Mutating a nanobody against the ribosomal silencing factor RsfS

The nanobody covered a largely hydrophobic surface of RsfS from Desulfomonile tiedjei, where short helices rich in aromatic and leucine side chains lie beside several strands and a loop. Nothing was tested at the bench: all structures and effects on binding here were computed.

Target sequence: MAPEKTSKEKAEVFLRSALFKKAVDPVLIRLEKLTSLTDYFLIVSAGSGKQVKAIAEAIMQEAHDLGIPRLSAEGVQQGSWALLDYGDVIVHVFQKAVREFYDLEGLWAEAPREEFSRDLKEEIEAGANSPEEEDDWD

Starting nanobody: QVQLVESGGGLVQPGGSLRLSCVDSRSISSYYYLNWYRQAPGKERELVAALLKNGKTNYADSVKGRFTISRDNAKNTVYLQMRDLKPEDTAVYYCNLGSPFSSPGEPWGQGTQVTVSS

Residues are numbered sequentially along each chain, with no antibody scheme. Each round mutated the template, meaning the best design so far, and was judged against it. Mutations always refer to the binder.

Round 1 combined Y32L in CDR1 with S103Q in CDR3. Tyr32 had rested against the target's Leu107 and Trp108, and Ser103 against its Glu74. The pair was predicted to impair binding severely. No reliable complex emerged, leaving the new contacts unknown, though leucine may have covered that hydrophobic patch less well than a ring.

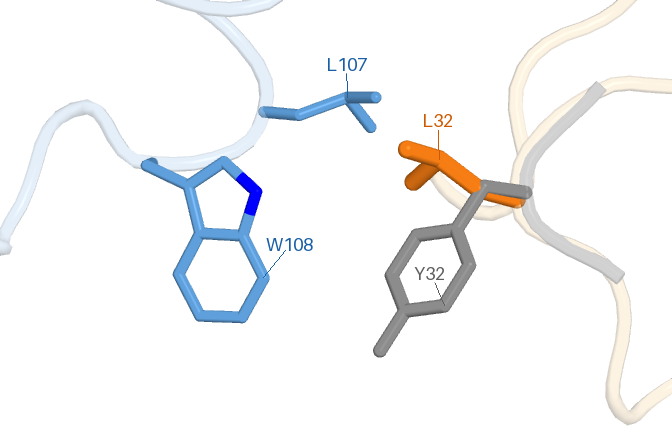
Y32L beside target Leu107 and Trp108, with the old side chain gray, the new one orange and target residues blue. In every panel, a dashed line is a polar contact in that particular model; the discussion ignores those that don't recur across predictions.

Round 2 tried N35L in CDR1 and F101Y in CDR3. Asn35 had grazed the target's Tyr102, while the binder's Phe101 sat among target Leu31, Thr35, Leu37, Thr38, Phe41, Ile90 and Trp108. This was predicted to improve binding, and it became the template. Leu35 now packed against target Tyr102, whereas Tyr101 kept only Leu37 and Phe41. A nonpolar neighbor for the Tyr102 ring may have outweighed those losses, but neither mutation was tried alone.

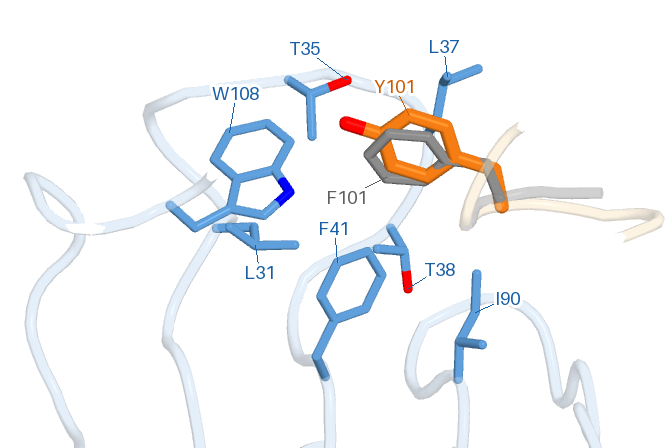
F101Y among target residues including Leu37, Phe41, Ile90 and Trp108.

Round 3 brought Y33W and P100W. In CDR1, Tyr33 had touched target Trp81, Tyr102 and Leu107 and hydrogen bonded to the Tyr102 backbone. In CDR3, Pro100 lay against target Phe41 and Leu104, its backbone bonded to His92. Binding was predicted to be much impaired. Trp33 kept the old contacts and added Leu104, but Trp100 traded Leu104 and His92 for Leu37, Thr38 and Trp108. The binder's Tyr101 lost target Phe41, suggesting that the bulky indole crowded out its neighbor.

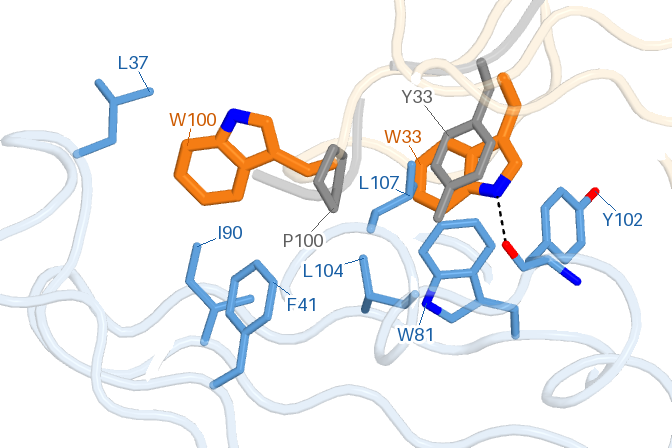
P100W and Y33W with target Leu37, Phe41, Trp81, Tyr102 and Leu104.

Round 4 paired Y32L with A50N, replacing the ring on target Leu107 and Trp108 and a CDR2 methyl group on target Phe101. The model predicted a large impairment of binding and could not place the nanobody dependably. Sharing Y32L with round 1 cast suspicion on that mutation, although a polar amide against a phenyl ring could also have hurt.

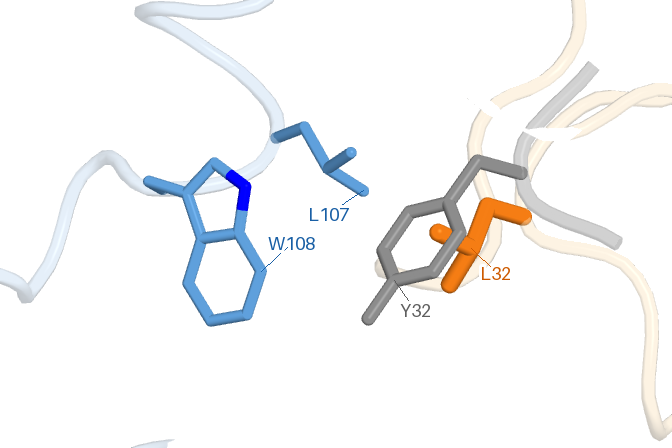
Y32L next to target Leu107 and Trp108.

In round 5, Y33V and P100M replaced the tyrosine spanning target Trp81, Tyr102 and Leu107 and the proline on Phe41 and Leu104. They were predicted to impair binding badly. There was no trustworthy structure to inspect, but valine cannot supply tyrosine's side-chain hydrogen bond, and methionine lacks proline's backbone restraint.

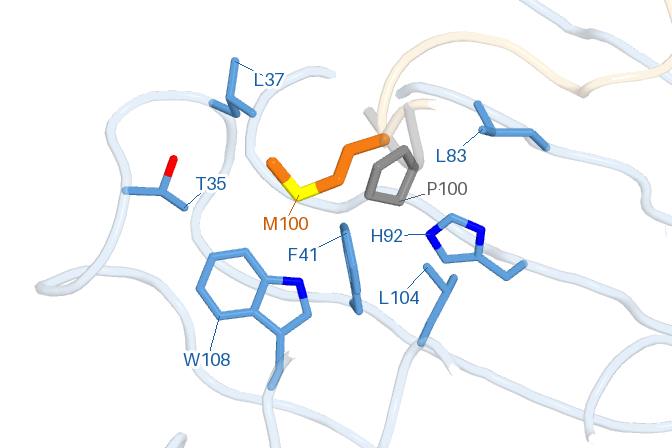
P100M near target Phe41, His92, Leu104 and Trp108.

Round 6 introduced L52F and S99N. Leu52 in CDR2 had leaned on target Leu107, and Ser99 in CDR3 only brushed Trp81. A steep loss of binding was predicted. The binding mode was left unresolved, so crowding by the larger ring at 52 was only a guess.

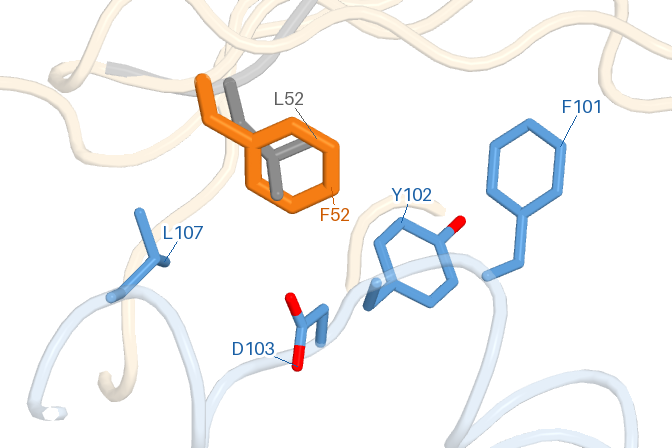
L52F with target Phe101, Tyr102, Asp103 and Leu107.

Round 7 made Y33S and P100Y, at the residues contacting target Trp81, Tyr102 and Leu107 on one side and Phe41 and Leu104 on the other. Predicted binding was again heavily impaired, with no credible arrangement of the chains. Serine was probably too short to stand in for Tyr33, and a ring at 100 may have been too large.

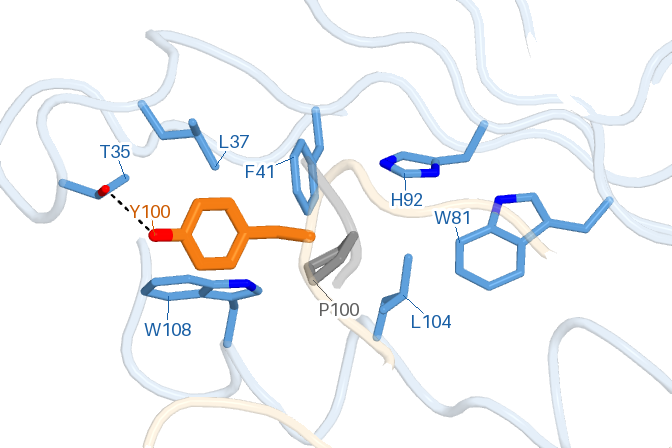
P100Y near target Leu37, Phe41, His92 and Leu104.

Round 8 added positive charge with Y59K and S103R. Tyr59 in CDR2 had skimmed target Phe101, and Ser103 now made only faint contact with Glu74 and Leu83. The mutations were predicted to impair binding. Lys59 stayed peripheral, while Arg103 lay along target Glu74, Gly75, Trp81 and Leu83, with hydrogen bonds from its backbone to Glu74 and from its side chain to the Trp81 backbone. These richer contacts did not explain the result.

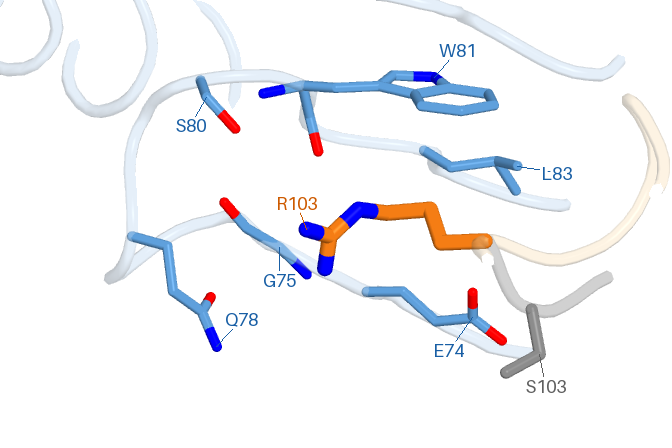
S103R with target Glu74, Gly75, Trp81 and Leu83.

Round 9 combined the reversion Y101F with S103P. Tyr101 had been touching target Leu37 and Phe41, and Ser103 was just within reach of Glu74 and Leu83. The model predicted improved binding, so this became the template, with Leu35 retained. The binder's Phe101 recovered Ile90 and Trp108, and Pro103 settled against target Glu74, Trp81 and Leu83. Dropping a hydroxyl from a greasy site and stiffening the loop could both have helped.

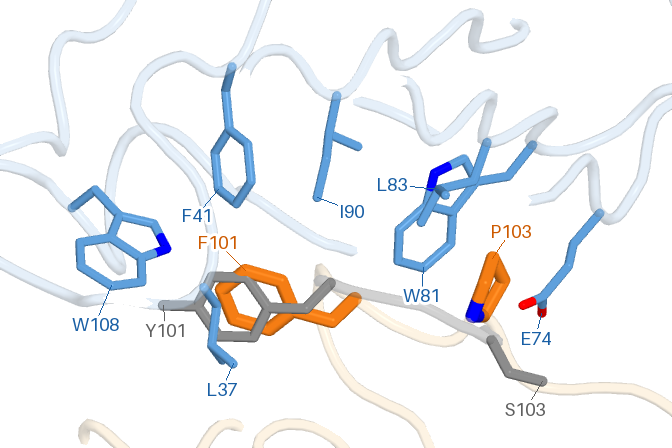
Y101F and S103P with target Leu37, Phe41, Trp81, Leu83, Ile90 and Trp108.

Round 10 tried Y59R and S99I, at positions in glancing contact with target Phe101 and Trp81, respectively. Together they were predicted to impair binding sharply. Both contacts remained marginal. The binder's Ser102 gained a hydrogen bond to target Glu74 while its Phe101 lost Trp108, hinting at a shift in CDR3.

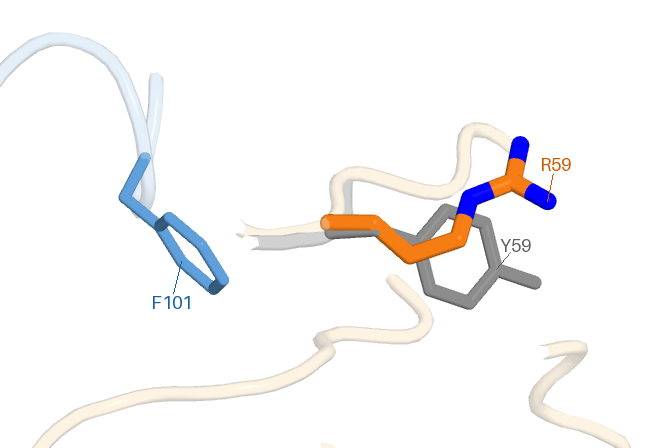
Y59R beside target Phe101.

Round 11 placed S99Y and P100F where serine had grazed target Trp81 and proline had met Phe41 and Leu104. The prediction was a major impairment of binding. Tyr99 found no steady partner. Phe100 left Leu104 and reached Leu37 and Trp108, while the binder's Phe101 lost Trp108, so the adjacent rings probably competed for space.

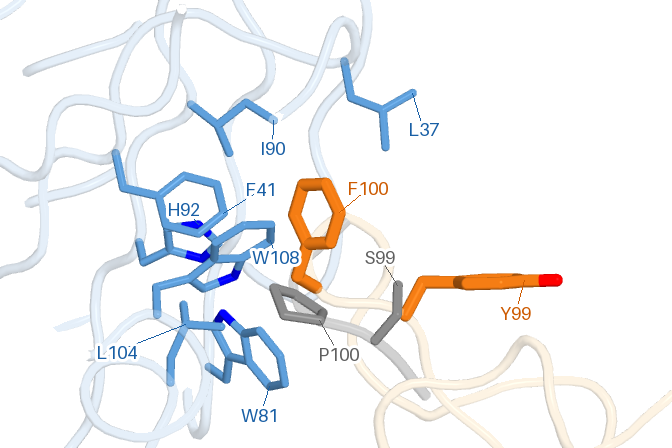
P100F and S99Y with target Leu37, Phe41, Trp81, Leu104 and Trp108.

Round 12 made P103L and P104G in CDR3. Pro103 had covered target Glu74, Trp81 and Leu83, and Pro104 had touched Trp81 and Tyr102. Predicted binding was essentially unchanged, and the template stayed. Leu103 kept the same partners and added a backbone hydrogen bond to Glu74, while Gly104 made no lasting contact. The binder's Pro100 regained its bond to His92, and its Phe101 reached Thr35 and Thr38, perhaps offsetting the loss.

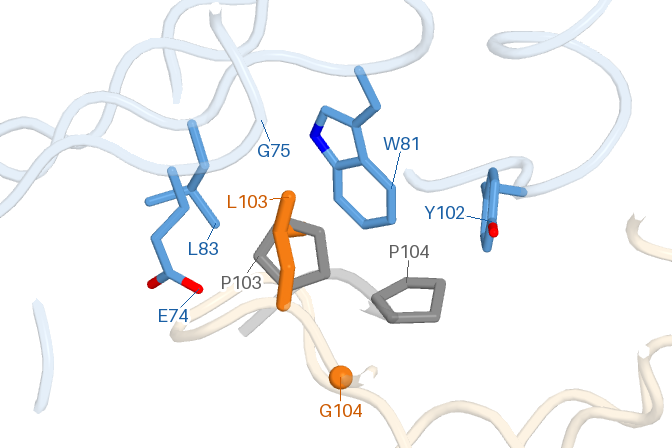
P103L and P104G with target Glu74, Trp81, Leu83 and Tyr102.

Round 13 used P100I and P103W, replacing the proline on target Phe41 and Leu104 and the one on Glu74, Trp81 and Leu83. This was predicted to impair binding greatly. Ile100 added Trp108, which the binder's Phe101 lost. Trp103 formed hydrogen bonds with target Glu74 and Trp81 and spread toward Gly75 and Gln78, but left Leu83. The extra bulk may have unseated the loop.

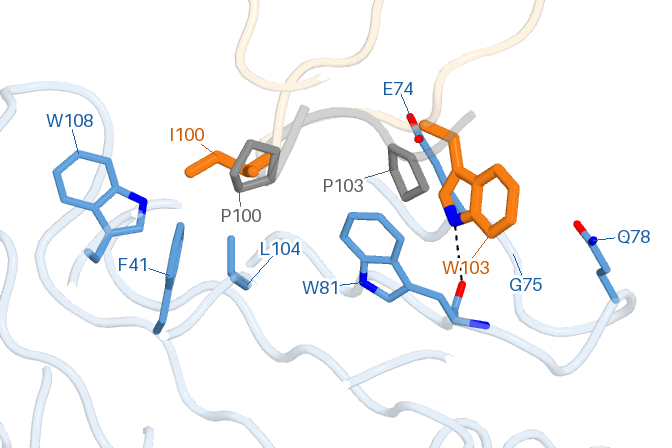
P100I and P103W with target Phe41, Glu74, Gln78, Trp81 and Trp108.

Round 14 paired N58D with P104Y. Asn58 in CDR2 had rested on target Phe101 and hydrogen bonded to its backbone, and Pro104 sat against Trp81 and Tyr102. Binding was predicted to suffer severely, and the model settled on no convincing complex. Aspartate cannot donate a hydrogen bond as asparagine does, though an oversized Tyr104 was also a plausible cause.

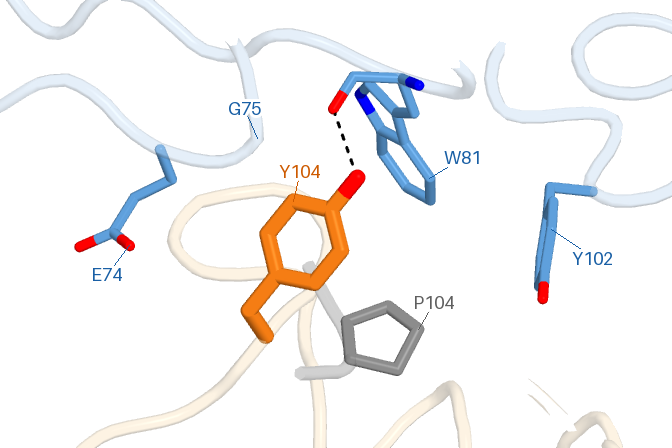
P104Y near target Glu74, Gly75, Trp81 and Tyr102.

Round 15 tested N54T and P103A. Asn54 in CDR2 had touched target Leu107, and Pro103 lay on Glu74, Trp81 and Leu83. The predicted effect was impaired binding. Thr54 kept Leu107, and Ala103 kept Trp81 and Leu83 but exchanged packing on Glu74 for a backbone hydrogen bond. The binder's Pro100 and Ser102 also gained hydrogen bonds, so the contacts offered no clear explanation; alanine may simply have buried less surface.

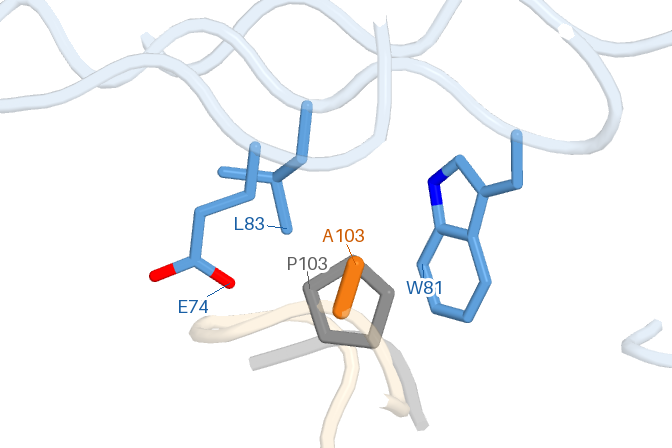
P103A with target Glu74, Trp81 and Leu83.

Round 16 made Y59F and S99M, where the old residues lightly touched target Phe101 and Trp81. These were predicted to impair binding. Neither replacement engaged further, and the binder's Phe101 lost target Trp108, again suggesting an indirect disturbance of CDR3.

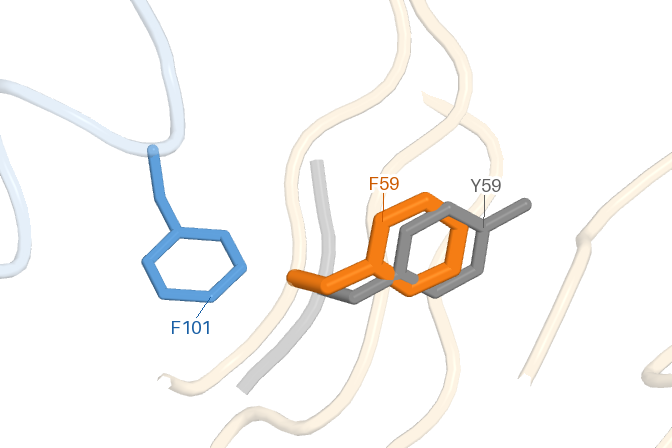
Y59F beside target Phe101.

The best design was the round 9 template, which differed from the start by N35L and S103P. It was predicted to bind far better than the starting nanobody, although its modelled interface was only moderately certain.

Final nanobody: QVQLVESGGGLVQPGGSLRLSCVDSRSISSYYYLLWYRQAPGKERELVAALLKNGKTNYADSVKGRFTISRDNAKNTVYLQMRDLKPEDTAVYYCNLGSPFSPPGEPWGQGTQVTVSS

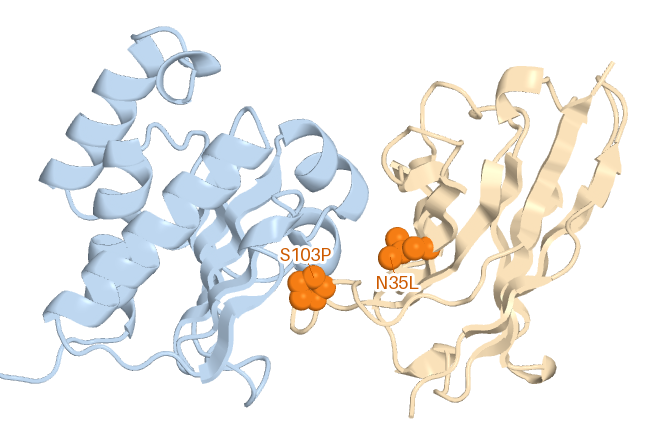
The final complex, with the target pale blue, the binder pale orange and side chains that differ from the start as orange spheres.

Overall, the predictions favored close hydrophobic packing with a few well-placed polar groups. Around the target's helical stretch, that meant binder tyrosines at 32 and 33, leucine at 35, Leu47 and Ala50 against target Phe101, and Leu52 against Leu107. The binder's Tyr33, Tyr37 and Asn58 supplied hydrogen bonds, and its Lys56 formed a salt bridge with target Asp103. In CDR3, the favored arrangement was compact Pro100 on target Phe41 and Leu104, phenylalanine at 101 among Leu37, Phe41, Ile90 and Trp108, and a medium-sized nonpolar residue at 103, proline or possibly leucine, on Trp81 and Leu83.

The predictions argued against larger side chains at binder positions 99 and 100, arginine or tryptophan at 103, and replacing Tyr32, Tyr33 or Tyr59. Because mutations came in pairs, these were patterns rather than isolated effects. Extra contacts alone were a poor guide to predicted binding, especially when they came at a neighboring residue's expense.